Redesigning a nanobody against GspS-beta

The target is the Vibrio type II secretion system pilot lipoprotein GspS-beta: MTSVFRFVGRTLLVAAAIISVGCSSQMDQQRELELLADRRAEILSSGLPVNYGSLSIVRAQAKQNRVILEMLYAGDSTLSAQALYQQAEKYYCSNSEILTTLKQGLVYEIRIRNSRGQITVNELISDSTCNPSAAGS

The starting nanobody, numbered sequentially along its chain like the target, is: QVQLVESGGGLVQPGGSLRLSCVDSRSISDVDYVNWYRQAPGKERELVAALIPIGFTIYADSVKGRFTISRDNAKNTVYLQMRDLKPEDTAVYYCNLRPGRTGRETPWGQGTQVTVSS

Modelled complex:
Amino acid sequence: MTSVFRFVGRTLLVAAAIISVGCSSQMDQQRELELLADRRAEILSSGLPVNYGSLSIVRAQAKQNRVILEMLYAGDSTLSAQALYQQAEKYYCSNSEILTTLKQGLVYEIRIRNSRGQITVNELISDSTCNPSAAGS
Amino acid sequence: QVQLVESGGGLVQPGGSLRLSCVDSRSISDVDYVNWYRQAPGKERELVAALIPIGFTIYADSVKGRFTISRDNAKNTVYLQMRDLKPEDTAVYYCNLRPGRTGRETPWGQGTQVTVSS
């Protein structure tokens, strides 16, 4: 029962190897990027949830090349959820270590919900976010 | 054994400035959560400032506009710049570094004394 399966198995392995060789450098880059995103989400999530008055960071997770941060913001009269996002964007775009990961293809998704659970901010930070003139070309 | 070292405290007159530093005696390359606490005599330890891993800065109402938290990743050092110091800022100041990789907080250090007195 094993001889026929072994011949078919060898043929499939050769075909799979050819497909892998033909796409290996792109799949290696995507796999490395997904591992980077997974590792970054693990690091961020290790201390969550955490509360800082009206702001809570609830969860960090990765999907493909995207690191997703979920936050709750009860708000106050002096600072909106959009203003919090703009502070985060400025920080990410001015941090050389973060910029290096964005240039590799990592993306951050910032989700901010109000106390009723409604999304008030859902924005992506990517290399094009921090360098829009380069992204246009 | 990992040990936090806070430094930069001292005696200062009201209106003065101090810059506190926090460094691990053994480098922590993956610190993501940075907090500064203070504890005045007879009081509970309270959060003063936090830098969270997406760049948000959080301050206690009593120090907003006067204190600035920052980090220098190249030096693996965290700072608390304190300006316009007041007698109520008198306390022992502690940093708390949370390494993201292990999920464990670094043990409390000895702290650094800040005394604001004329």

All structures and all judgments about binding here are computed, not measured.

Q: R to H at position 98, in CDR3: keep or toss, binding-wise?

A: Either; predicted binding is unaffected. R98 only grazes the target's G47 and V50, while H98 rests against target S46 and hydrogen-bonds to its backbone. Packing elsewhere is both gained and lost, which may explain the tie. The starting design remains the baseline, the best design so far.

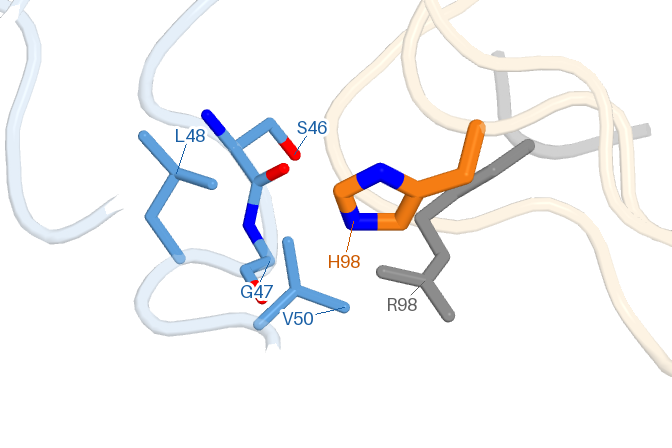
R to H at position 98, with the old side chain in gray, the new one in orange and target S46, G47, L48 and V50 in blue. Dashes in these pictures mark polar contacts in a single prediction; a bond that most other predictions lack is treated as absent in the text.

Q: Rank G to M at position 100, also in CDR3, against the baseline: which binds more strongly?

A: The variant appears stronger in the prediction. Glycine offers only a backbone hydrogen bond to target S46. The pose shifts, methionine lies against the target's N95, E97 and I98, and binder D30 gains a hydrogen bond to N95. A flexible, nonpolar side chain seems to suit this patch. M100 joins the baseline.

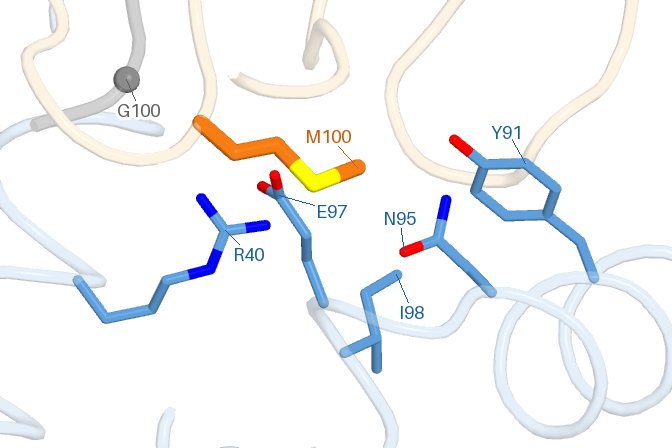
G to M at position 100 near target N95, E97 and I98, with the old binder laid onto the new pose.

Q: Is binding gained or reduced with M to A at position 100?

A: Reduced, and sharply so in the model, which finds no reliable pose. Alanine is probably too short to replace methionine against target N95, E97 and I98, though that doesn't explain why glycine supports a pose in the starting design. M100 stays.

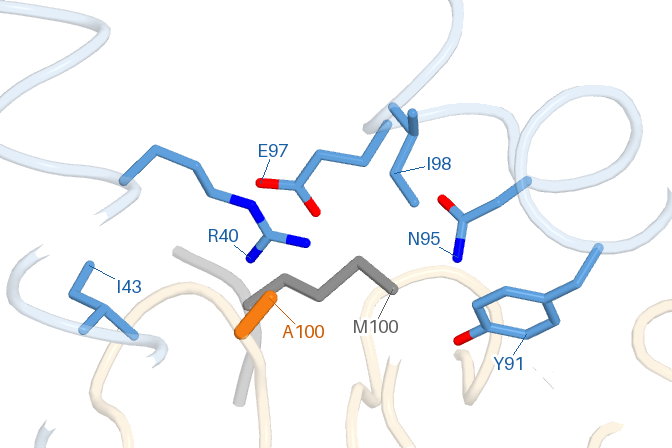
M to A at position 100, with target N95, E97 and I98.

Q: What happens to binding with Y in place of M at position 100?

A: It is predicted to go down. Tyrosine still touches target E97 and I98, and adds packing and a backbone hydrogen bond with target R40. However, both it and binder D30 lose touch with N95. Despite new backbone hydrogen bonds elsewhere, the rigid ring may fit less well than methionine, which stays.

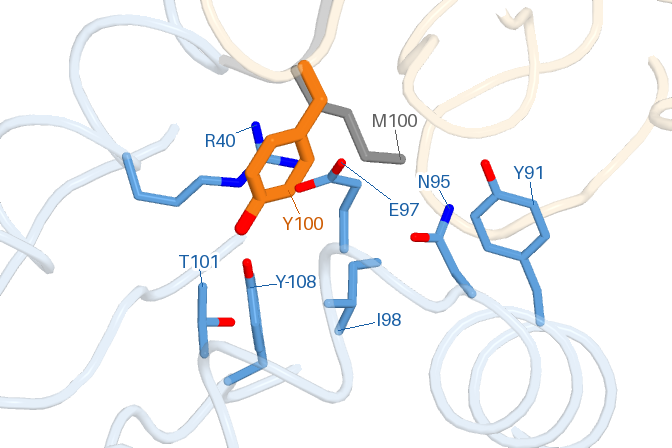
M to Y at position 100, with target R40, N95, E97 and I98.

Q: Do D to N at position 32, I to E at position 54 and M to G at position 100 together improve complementarity?

A: No, predicted binding worsens greatly, and the pose becomes uncertain. This step removes CDR1's salt bridge from D32 to target R40, puts a charge where CDR2's I54 meets target M71 and A88, and strips away methionine's packing. No single replacement can be blamed, and none is kept.

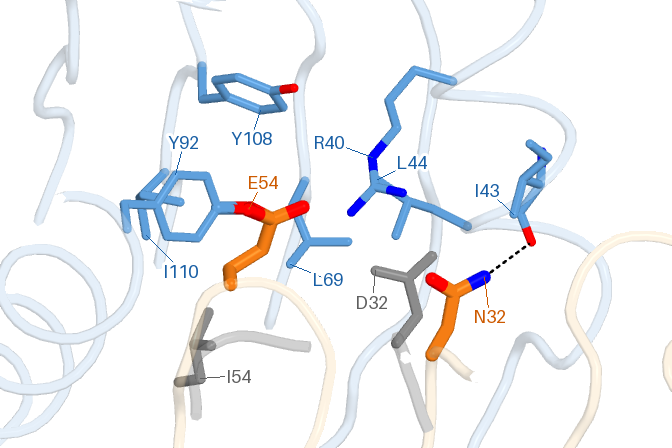
I to E at position 54 and D to N at position 32, with target R40, L44, L69 and Y92.

Q: Does the nanobody bind better with D to N at position 32, P to L at position 53 and I to E at position 54?

A: Yes, it is predicted to bind better, in a shifted pose. N32 trades the salt bridge for a hydrogen bond to the backbone of target I43. L53 keeps proline's contact with target I57 and its backbone hydrogen bond to Y92, and also reaches L69. E54 leaves target M71 and A88 to hydrogen-bond with N95 and lie against I98, a more polar setting for its charge.

N32 and E54 also appear in the previous step, so their value seems to depend on L53, M100 or both. All three replacements enter the baseline.

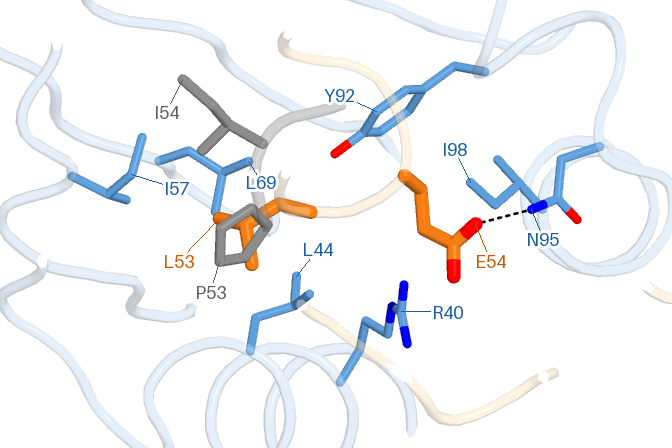
I to E at position 54 and P to L at position 53 near target I57, L69, Y92 and N95, with the old binder laid onto the new pose.

Q: Y to F at position 33, in CDR1: keep or toss?

A: Keep; modelled binding improves. Tyrosine sits against target V50 and Y52, and phenylalanine holds both while adding G47 and L48. Dropping the hydroxyl plausibly lets the ring settle further into this largely nonpolar patch. F33 is carried forward.

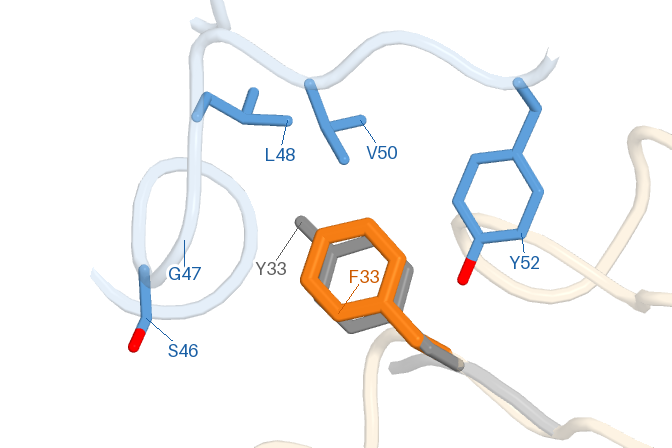
Y to F at position 33, with target G47, L48, V50 and Y52.

Q: Rank F to I at position 33 against the baseline: which binds more strongly?

A: The baseline does, according to the prediction. Isoleucine retains target V50 but loses G47, L48 and Y52. Being hydrophobic is apparently not enough without the reach of a flat ring. F33 stays.

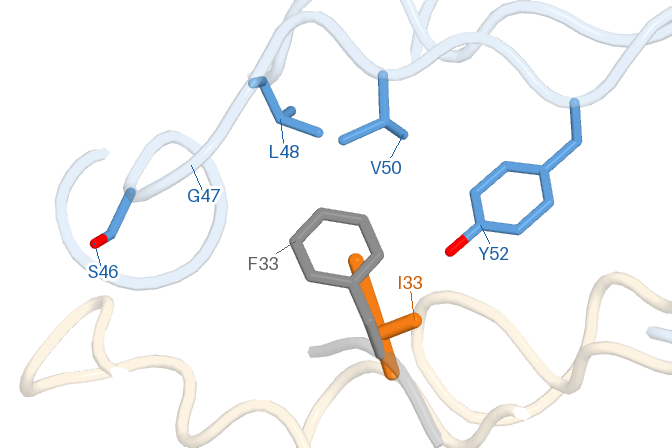
F to I at position 33, with target G47, L48, V50 and Y52.

Q: Is binding gained or reduced with F to Y at position 33, A to W at position 50 and L to W at position 51?

A: Predicted binding is greatly reduced, with no dependable pose. In the baseline's CDR2, A50 meets target Y52 and L51 meets target Y91. Earlier designs accommodate Y33, so crowding by the tryptophans is a plausible cause, although this step doesn't isolate it. The baseline stands.

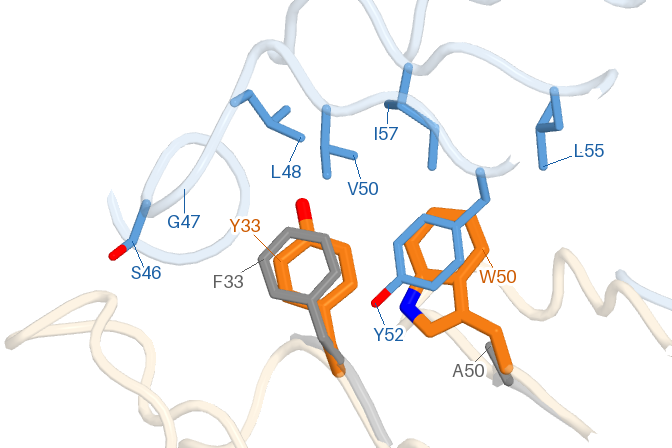
F to Y at position 33 and A to W at position 50 near target L48, V50 and Y52, with the variant laid onto the earlier design's pose.

Q: What happens to binding with S to A at position 29, L to P at position 53 and E to D at position 54?

A: It is expected to fall steeply, and no convincing pose emerges. Alanine cannot make S29's hydrogen bond to target E97. Proline may cover less of target L44, I57 and L69 than leucine does. Aspartate keeps the charge but may be too short for the baseline E54's salt bridge to target R40 and hydrogen bond to N95. Any of these could matter, and all are dropped.

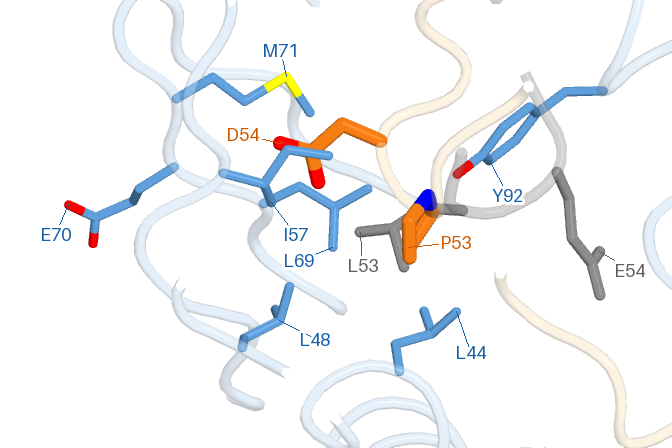
E to D at position 54 and L to P at position 53 near target L44, I57, L69 and Y92, with the variant laid onto the earlier design's pose.

Q: Do N to S at position 32, L to E at position 53 and G to V at position 55 improve complementarity?

A: No, computed binding is far worse, without a trustworthy pose. In the baseline, N32 hydrogen-bonds to the target backbone at I43, L44 and S46, which serine may struggle to span. Glutamate brings a charge to leucine's hydrophobic site, and valine adds bulk where G55 skims target Q87, A88, Y91 and Y92. These effects can't be separated, and the baseline is unchanged.

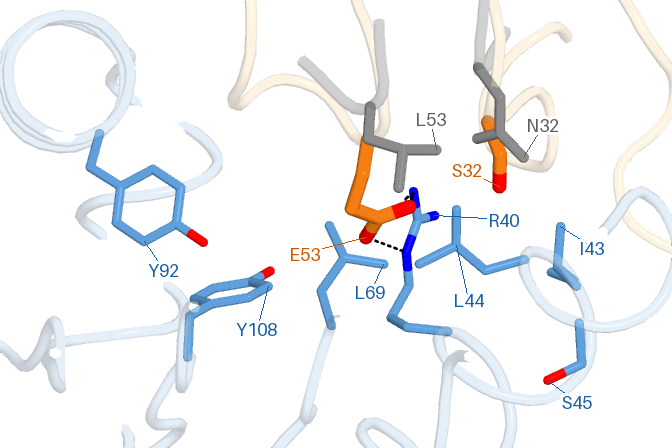
L to E at position 53 and N to S at position 32, with target I43, L44, L69 and Y92.

Q: Does the nanobody bind better with T to L at position 57, in CDR2?

A: No, it is predicted to bind worse. Threonine hydrogen-bonds to target Q87 and rests on Y91. Leucine touches both but loses the hydrogen bond, and binder S29 and D30 also lose contacts. A small polar side chain seems the better match, so T57 stays.

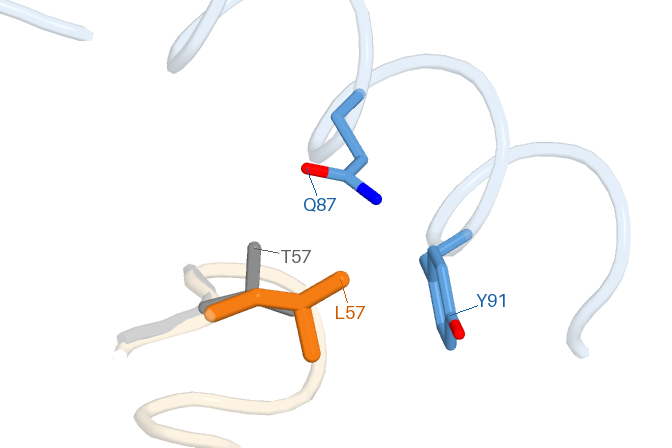
T to L at position 57, with target Q87 and Y91.

Q: D to L at position 30, F to W at position 33 and I to V at position 52: keep or toss?

A: Toss; predicted binding worsens markedly. Unlike D30, which leans on target I43, L30 finds no stable partner. W33 keeps target L48, V50 and Y52 but loses G47, while V52 retains isoleucine's contacts with target Y52 and I57. Binder S29 and N32 also lose hydrogen bonds, suggesting that the combination unsettles CDR1.

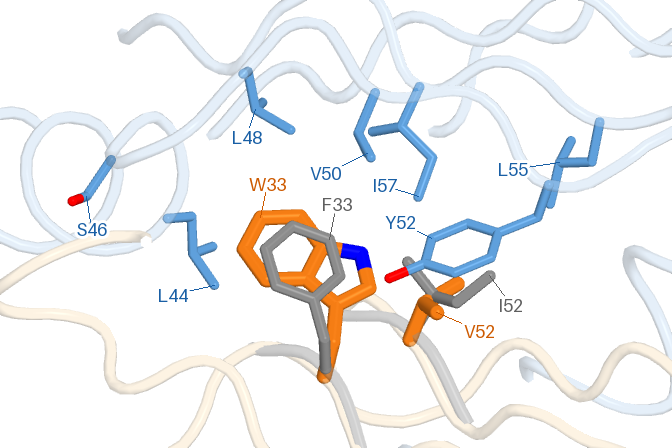
F to W at position 33 and I to V at position 52, with target L48, V50, Y52 and I57.

Q: Rank G to L at position 55, in CDR2, against the baseline: which binds more strongly?

A: The baseline, by a wide predicted margin. Glycine hardly contacts the target, whereas leucine presses against its L69, A88, Y92 and I110. But binder F56 already uses those residues, and CDR1 loses contacts at S29, D30 and N32. Leucine may be competing for occupied space and nudging the nanobody out of place. G55 stays.

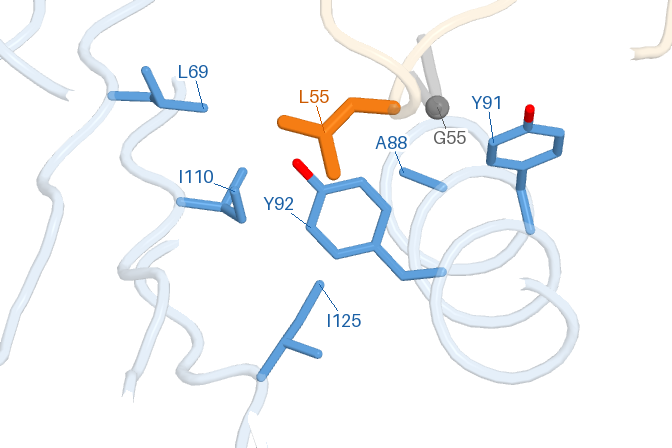
G to L at position 55, with target L69, A88, Y92 and I110.

Q: Is binding gained or reduced with L to R at position 53?

A: Heavily reduced in the prediction, with no credible pose. Leucine nestles among target L44, I57 and L69, where a long, charged arginine would probably be costly to bury. L53 stays.

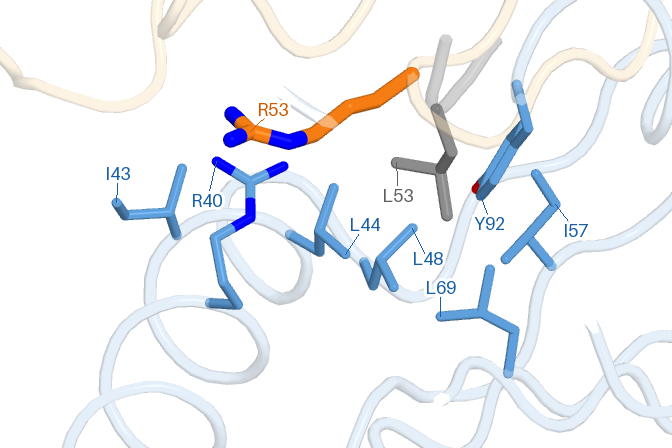
L to R at position 53 near target L44, I57, L69 and Y92, with the variant laid onto the earlier design's pose.

The best design overall carries N32, F33, L53, E54 and M100. It has a confidently modelled interface and is predicted to bind far better than the start.

Its sequence is: QVQLVESGGGLVQPGGSLRLSCVDSRSISDVNFVNWYRQAPGKERELVAALILEGFTIYADSVKGRFTISRDNAKNTVYLQMRDLKPEDTAVYYCNLRPMRTGRETPWGQGTQVTVSS

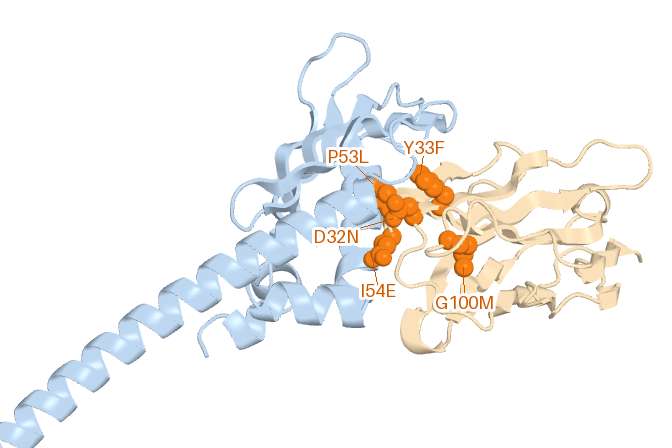
The final complex, with the target in pale blue, the binder in pale orange and side chains that differ from the start as orange spheres.

The predictions favor a binder that covers this target's hydrophobic patches with well-sized side chains: phenylalanine at 33 against target L48, V50 and Y52, leucine at 53 against L44, I57 and L69, and phenylalanine at 56 against L69, M71, A88, Y92 and I110. Around these, the favored design places polar partners, with N32 on the target backbone, E54 at target R40 and N95, T57 at Q87, and S29 and N73 at E97. Methionine is the preferred residue of those tried at 100, though its packing is not a steady feature of the final interface.

The predictions argue against charge at 53, bulk at 55, trading the ring at 33 for isoleucine and losing the hydroxyl at 57. They also caution against added packing that comes at the cost of CDR1's hydrogen bonds.